Biochemist: A lysine sits just before the final leucine of our target, a heme-binding protein from Triparma. What are the starting sequences?
The target: MPKSIKTLTLAEAEQISAKIEDEASSRSLLMCFTIVDCGGREVLSKRMDGAKFTSVSIARNKALTSSGHMKPTSVLGTAGNRSIELSNNQMFSVVGGGRPICFEGEVVGAVGISGGTPAEDDEIARNAIGSVFPQSKL
The antibody Fv: VH: QVQLVQSGGGLVKPGGSLRLSCAASGFTLDNSYMSWIRQAPGKGLEWVSDIDLLLDETEYADFVKGRLTISRDNVKNSMYLHMNSLRVEDTAVYYCARSHAGTVVWGQGTLVTVSA VL: EIVMTQSPGTLSLSPGETATLSCRASQMLNNNFLAWYQQRRGQAPRLLIYGASKRATDTPDRFRGSGSGTDFILTISRLEPEDFAVYYCQYIQVDSTTFGQGTKLEIK

Co-folded model of the target and the binder:
Amino acid sequence: MPKSIKTLTLAEAEQISAKIEDEASSRSLLMCFTIVDCGGREVLSKRMDGAKFTSVSIARNKALTSSGHMKPTSVLGTAGNRSIELSNNQMFSVVGGGRPICFEGEVVGAVGISGGTPAEDDEIARNAIGSVFPQSKL
Amino acid sequence: QVQLVQSGGGLVKPGGSLRLSCAASGFTLDNSYMSWIRQAPGKGLEWVSDIDLLLDETEYADFVKGRLTISRDNVKNSMYLHMNSLRVEDTAVYYCARSHAGTVVWGQGTLVTVSA
Amino acid sequence: EIVMTQSPGTLSLSPGETATLSCRASQMLNNNFLAWYQQRRGQAPRLLIYGASKRATDTPDRFRGSGSGTDFILTISRLEPEDFAVYYCQYIQVDSTTFGQGTKLEIK
């Protein structure tokens, strides 16, 4: 029998997206971000006015990496896994700012953010995901 | 079915160390959110720390940062709270708790007494 | 730094009566992250209500959560002997969790 897999909805992605924009604006940051489903398929992608267009691909790579490896990209980078970035036609990034979206112990998608420092990108991704998916703590 | 059984408490002097254990049964530690919560005698509940077992990420309350750490052992299906540099005000019953799928299961509590 | 203040500190009632317990926050809260716990004497806490108003598994329907923003209410109708316990509100944030100081519901 085929397996059923939970995946992120557009409505949830839009809620996460709104929180990313609010956080970025409150910090005076101009960002690009991408939200993908459990299969790494893009659900939405945004570039804030004035954000560097080169950050579009970086945000996508962070989202894809995090969805596929099921880890924050900052953790992968500190482990020294440069081979991850050289694989898959260089569609991966191990720079902080990619994070899995988890629901009931499963990865249902991921967020990738670029435009701040790696630490800022990671923190905004974490806050945005946590504002929509708090149920892991109940 | 899902149970958390705690152990490892006791009496220690200020500056001492303890390791609290939280053994899980009925689930594996690979996809849950777990917490340590304490309660001083006659007082209310106080959050100590969390671990996201899928992402292997931890958070600690400010009053314990640098003194307490969470770890886990997937072979023993157990979570630990490593307590160092203990103070009299750390005297409390320590609970572990697991959140998953809209439910919260608590361990039975472990008493830690820090006294000269 | 959110502060959760419960009132009253102690509430003395008889079985069959209705209890109303209050939890007030120092800031506007997101209802999805507010919960209520019950702790009977000598026992670990037990989740009663999450998302401000949703009953957890095995929570009797006489327990009802309501409120929003800064003011939240737990109502316990037709009090039974096992309901005499301490009740805590909880608010969950990304990097922290806050409990109220508790309301003791005791038998008159």

Structural biologist: That lysine is Lys137, which pairs with VH Asp50. Each chain is numbered sequentially. Every structure and binding effect here is computed, not measured.

Biochemist: Each variant builds on the best design so far, the parent. What about VH L54Y? Leu54 rests against target Cys102, and its backbone hydrogen-bonds to Lys71.

Structural biologist: It is predicted to be very harmful. No reliable binding arrangement emerges, perhaps because the rigid ring is too bulky here.

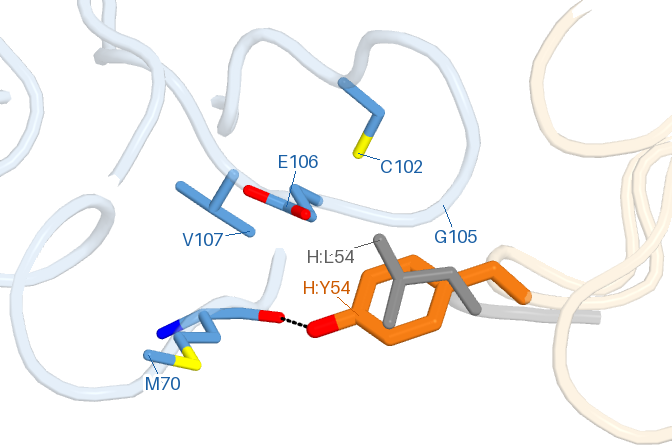
VH L54Y near target Met70, Cys102 and Gly105, with the old side chain gray, the new one orange and target residues blue. These views use one predicted model apiece and draw its polar contacts as dashes; the text follows the consensus of the predictions, so the two can differ.

Biochemist: And VH E57D/G102E with VL Y50E/D95H? Glu57 pairs with target Arg99. Gly102 grazes target Leu138, Tyr50 lies against it, and Asp95 brushes Lys137.

Structural biologist: The set is predicted to be helpful and becomes the parent. VH Asp57 bridges target Arg99 and Arg126, while VL His95 hydrogen-bonds to Glu123 and Asn127. These gains may outweigh VL Glu50 losing steady contact and VH Glu102 approaching the like-charged target Glu104, but no replacement earns individual credit.

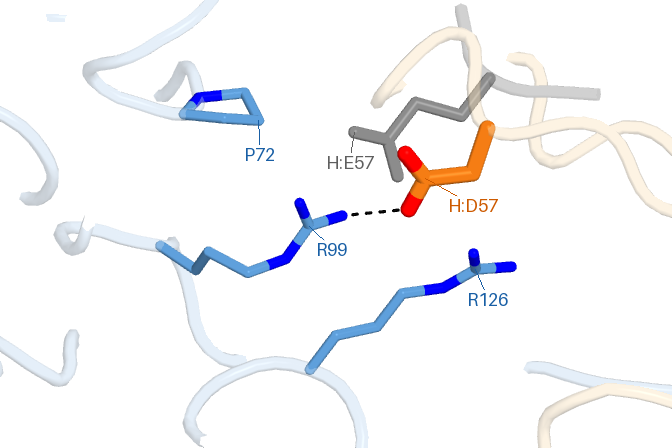
VH E57D with target Pro72, Arg99 and Arg126.

Biochemist: What does VH D57N do to the aspartate between those arginines?

Structural biologist: It is predicted to be severely harmful, leaving no dependable model of the complex. Asparagine is similar in size but neutral, so the charge probably matters.

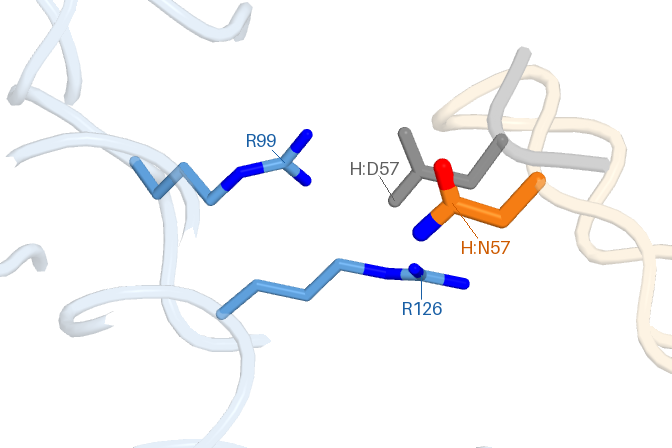
VH D57N beside target Arg99 and Arg126.

Biochemist: And VH L55P, where leucine lies against target Pro72 and Pro100?

Structural biologist: That is predicted to be very harmful, with the docking uncertain. Proline may distort the loop and cover less of this nonpolar patch.

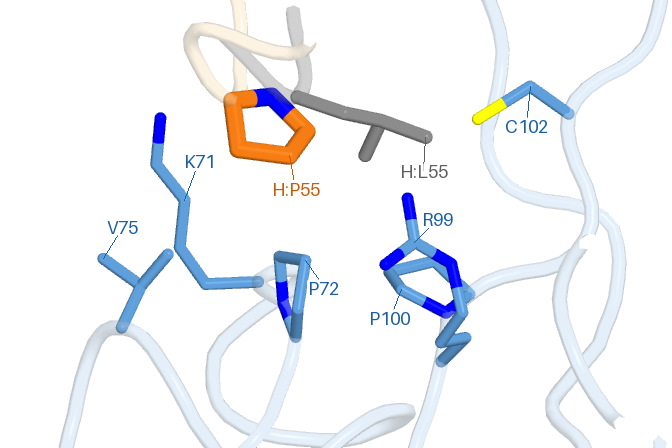
VH L55P laid onto the parent's pose, near target Pro72 and Pro100.

Biochemist: How about VH Y33T/E102H? Tyr33 touches target Ser136 and Lys137, and Glu102 sits near Glu104.

Structural biologist: The pair is predicted to be helpful and is carried forward. Thr33 hydrogen-bonds to the target's Ser136 backbone and still touches Lys137. His102 hydrogen-bonds to Glu104, plausibly turning repulsion into attraction, though the effects cannot be separated.

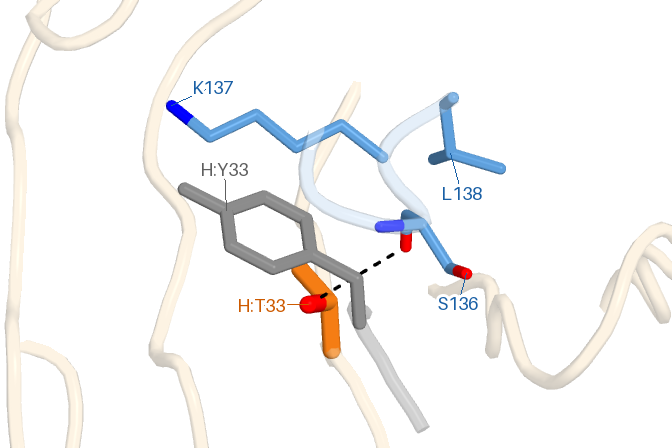
VH Y33T with target Ser136, Lys137 and Leu138.

Biochemist: What about VL N30K/H95D? Asn30 skims target Ser131, and His95 hydrogen-bonds to Asn127.

Structural biologist: Together they are predicted to be strongly harmful. Asp95 loses that bond and only brushes target Lys137, while Lys30 approaches the positive target Lys19. Either change could be responsible.

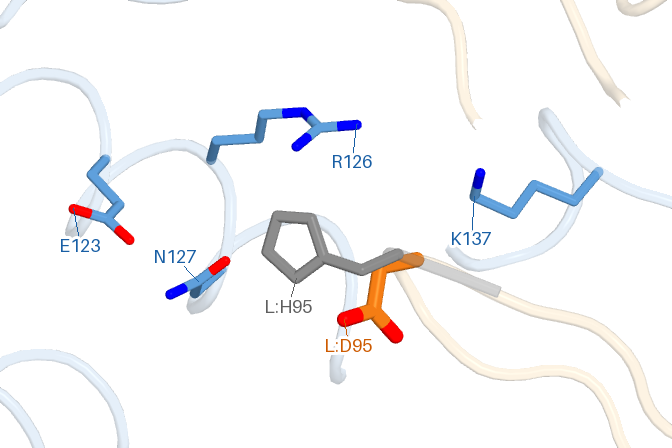
VL H95D near target Glu123, Arg126, Asn127 and Lys137.

Biochemist: And VH L55Q with VL I92E? Leu55 covers target Pro72, Pro100 and Cys102, while Ile92 lies against Lys137 and Leu138.

Structural biologist: This variant is predicted to be very harmful. Gln55 gains a hydrogen bond to target Arg99, and Glu92 bonds to the backbone of Lys137 and Leu138, but VH Asn31 and Ser99 lose bonds. Burying polar groups in place of hydrophobic ones may cost more than it returns.

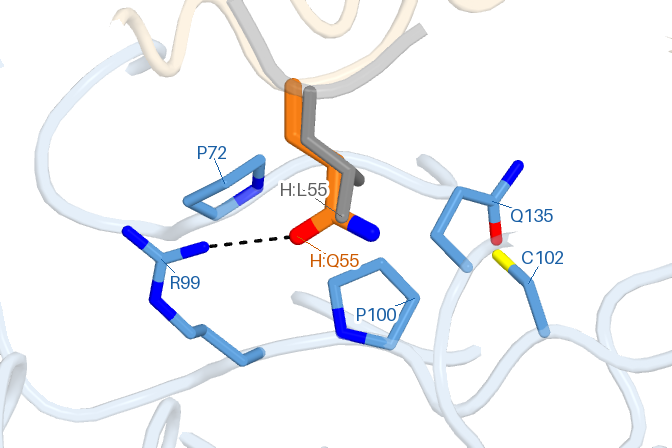
VH L55Q with target Pro72, Arg99, Pro100 and Cys102.

Biochemist: What of VH S35D/L55N/E59Q/S99D? Ser35 touches target Leu138, Leu55 covers the proline patch, Glu59 pairs with Arg126, and Ser99 bonds to the backbone from Ser136 to Leu138.

Structural biologist: The combination is predicted to be severely harmful and yields no credible complex. Crowding acids around the target's tail, weakening hydrophobic packing and removing a salt bridge could all contribute.

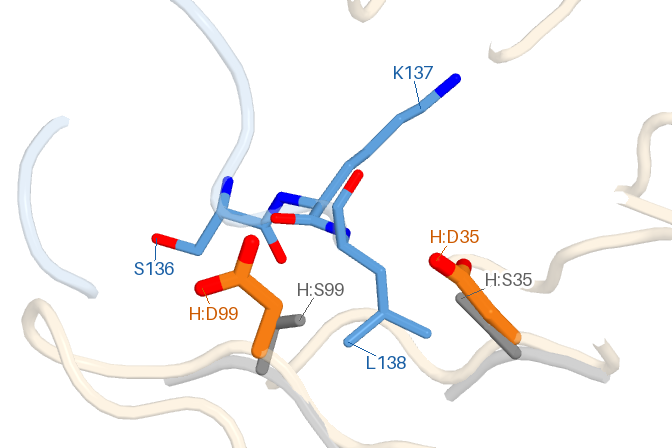
VH S99D/S35D laid onto the parent's pose, beside target Ser136, Lys137 and Leu138.

Biochemist: And VH D50E/L54I/L55Y/D57E? In order, the old residues meet target Lys137, Lys71, the proline patch, and Arg99 with Arg126.

Structural biologist: These are predicted to be very harmful, again without a trustworthy arrangement. The charges are preserved, so side-chain length or shape is the likelier problem, though I cannot say where.

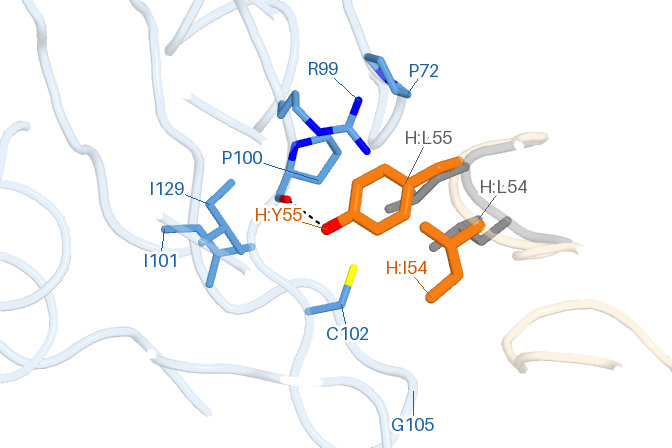
VH L55Y/L54I near target Pro72, Pro100, Cys102 and Gly105.

Biochemist: What about VH L54K, at the leucine whose backbone bonds to target Lys71?

Structural biologist: It is predicted to be harmless, about level with the parent, which stays. Lys54 keeps that bond and touches target Cys102, although some contacts elsewhere fade. A flexible chain apparently fits where tyrosine's ring does not.

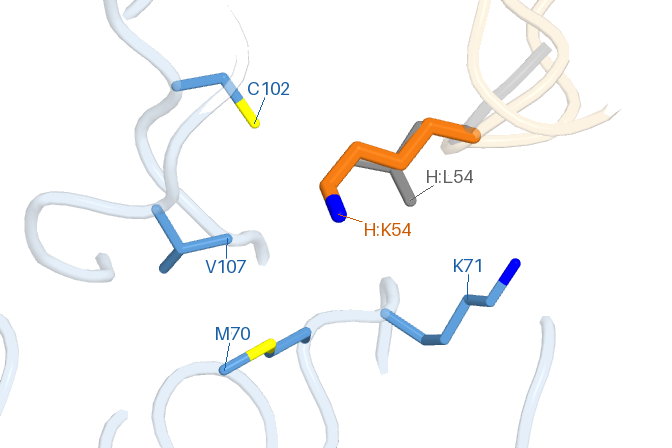
VH L54K with target Met70, Lys71, Cys102 and Val107.

Biochemist: And VL T97S? Thr97 makes only glancing contact with target Lys137 and Leu138.

Structural biologist: This replacement is predicted to be helpful, giving a new parent. Ser97 hydrogen-bonds to the Leu138 backbone, although VH Ser99 loses its bonds to Lys137 and Leu138. Dropping the methyl group probably lets the hydroxyl approach the tail.

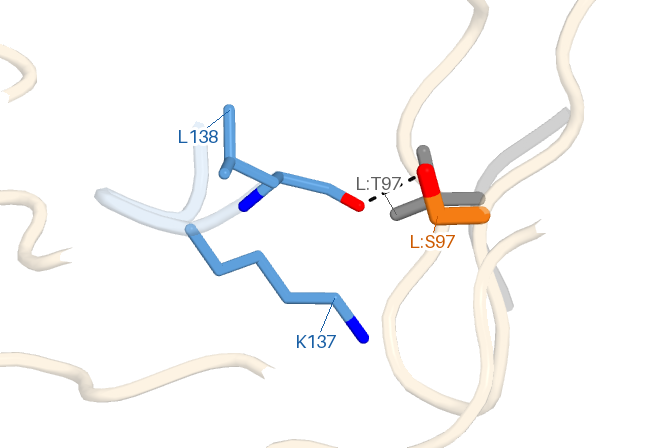
VL T97S beside target Lys137 and Leu138.

Biochemist: How does VH S35R fare, where serine touches target Leu138?

Structural biologist: It is predicted to be strongly harmful. Arg35 bonds to the tail's backbone, but VH Thr33 and Asp50 lose packing against target Lys137, and VH Ile37 loses Leu138. The long side chain seems to crowd out existing contacts.

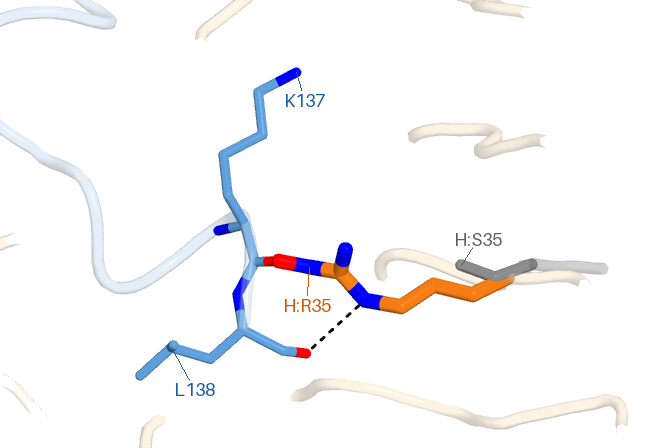
VH S35R with target Lys137 and Leu138.

Biochemist: What about VH D57E with VL H95D, restoring the starting residues? Asp57 bridges target Arg99 and Arg126, and His95 bonds to Glu123 and Asn127.

Structural biologist: The reversal is predicted to be very harmful. Glu57 keeps Arg99 and touches Pro72 but loses Arg126, while Asp95 has no lasting contact. Both losses involve the same target helix, suggesting that the grip there matters.

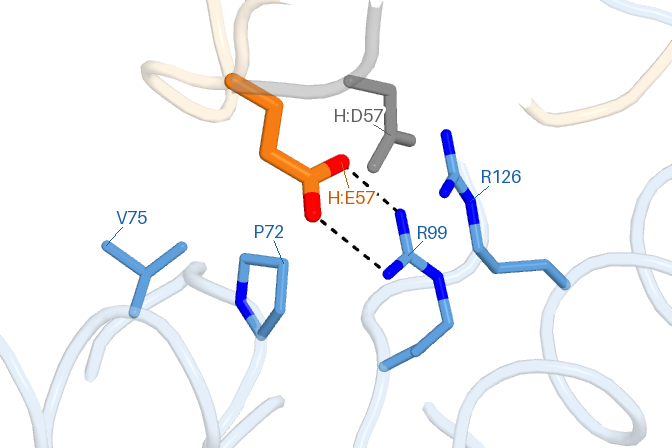
VH D57E near target Pro72, Arg99 and Arg126.

Biochemist: And VH L55M with VL N30K? Leu55 rests on target Pro72 and Pro100, and Asn30 skims Ser131.

Structural biologist: The pair is predicted to be helpful and becomes the parent. Met55 keeps the proline contacts, and Lys30 hydrogen-bonds to the Ser131 backbone. VL Asn32 and Phe33 gain packing nearby, which may offset VH Leu54 losing its Lys71 bond. Neither replacement is isolated, but Lys30 is evidently tolerable here, casting more suspicion on H95D in their earlier pairing.

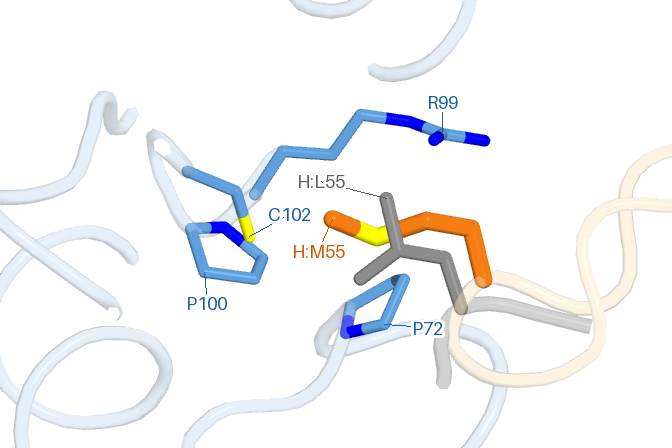
VH L55M with target Pro72, Arg99, Pro100 and Cys102.

Biochemist: What about VH L54P with VL N32W? Leu54 now only brushes target Met70, Lys71, Pro72 and Cys102, while Asn32 lies against Pro134.

Structural biologist: They are predicted to be severely harmful, with no convincing placement on the target. Proline may strain its loop, or tryptophan may be too large.

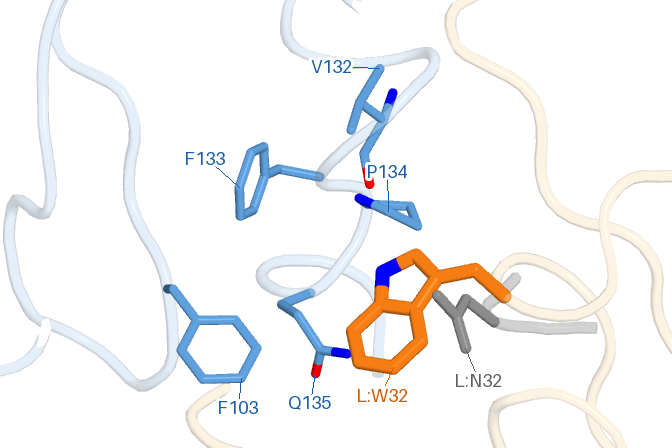
VL N32W near target Val132, Phe133, Pro134 and Gln135.

Biochemist: Which design is best overall?

Structural biologist: The current parent, carrying VH Y33T/L55M/E57D/G102H and VL N30K/Y50E/D95H/T97S. It is predicted to be far better than the start, with a confidently modelled interface.
Its sequence is: VH: QVQLVQSGGGLVKPGGSLRLSCAASGFTLDNSTMSWIRQAPGKGLEWVSDIDLLMDDTEYADFVKGRLTISRDNVKNSMYLHMNSLRVEDTAVYYCARSHAHTVVWGQGTLVTVSA VL: EIVMTQSPGTLSLSPGETATLSCRASQMLKNNFLAWYQQRRGQAPRLLIEGASKRATDTPDRFRGSGSGTDFILTISRLEPEDFAVYYCQYIQVHSSTFGQGTKLEIK

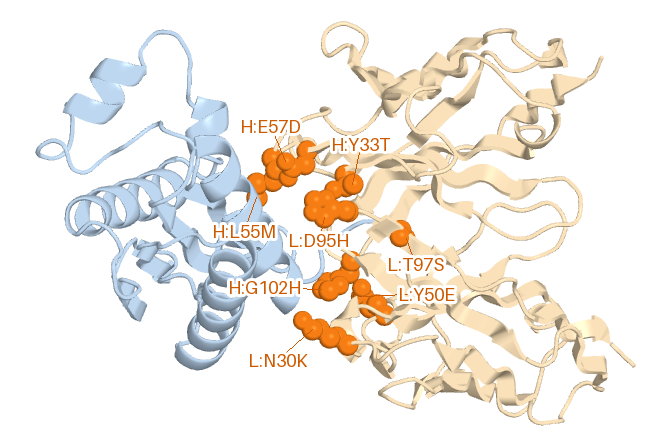
The whole final complex, with the target pale blue, the binder pale orange and side chains that differ from the start as orange spheres.

Biochemist: So what does this target want from a binder?

Structural biologist: The predictions favor a close-fitting pocket for its tail. Target Lys137 pairs with VH Asp50, while Leu138 nestles against VH Ile37, Val104 and Trp106 and VL Tyr37. Small hydroxyl side chains at VH 33 and VL 97 bond to the tail's backbone.

Around that pocket, they favor acids at VH 57 and 59, particularly aspartate at 57, for target Arg99 and Arg126. Histidines at VL 95 and VH 102 suit the target's Glu123 and Glu104 regions, respectively. A flexible hydrophobic residue at VH 55 covers the target's prolines, and VL Phe33 covers the stretch from Gly130 to Pro134.

They argue against neutralizing VH 57, placing tyrosine at VH 54 or proline at VH 55, and crowding VH 35. Polar replacements at VH 55 and aspartate at VL 95 also look unfavorable, though only on evidence from combinations. An added hydrogen bond appears to be a poor trade when it disrupts the packing around the tail.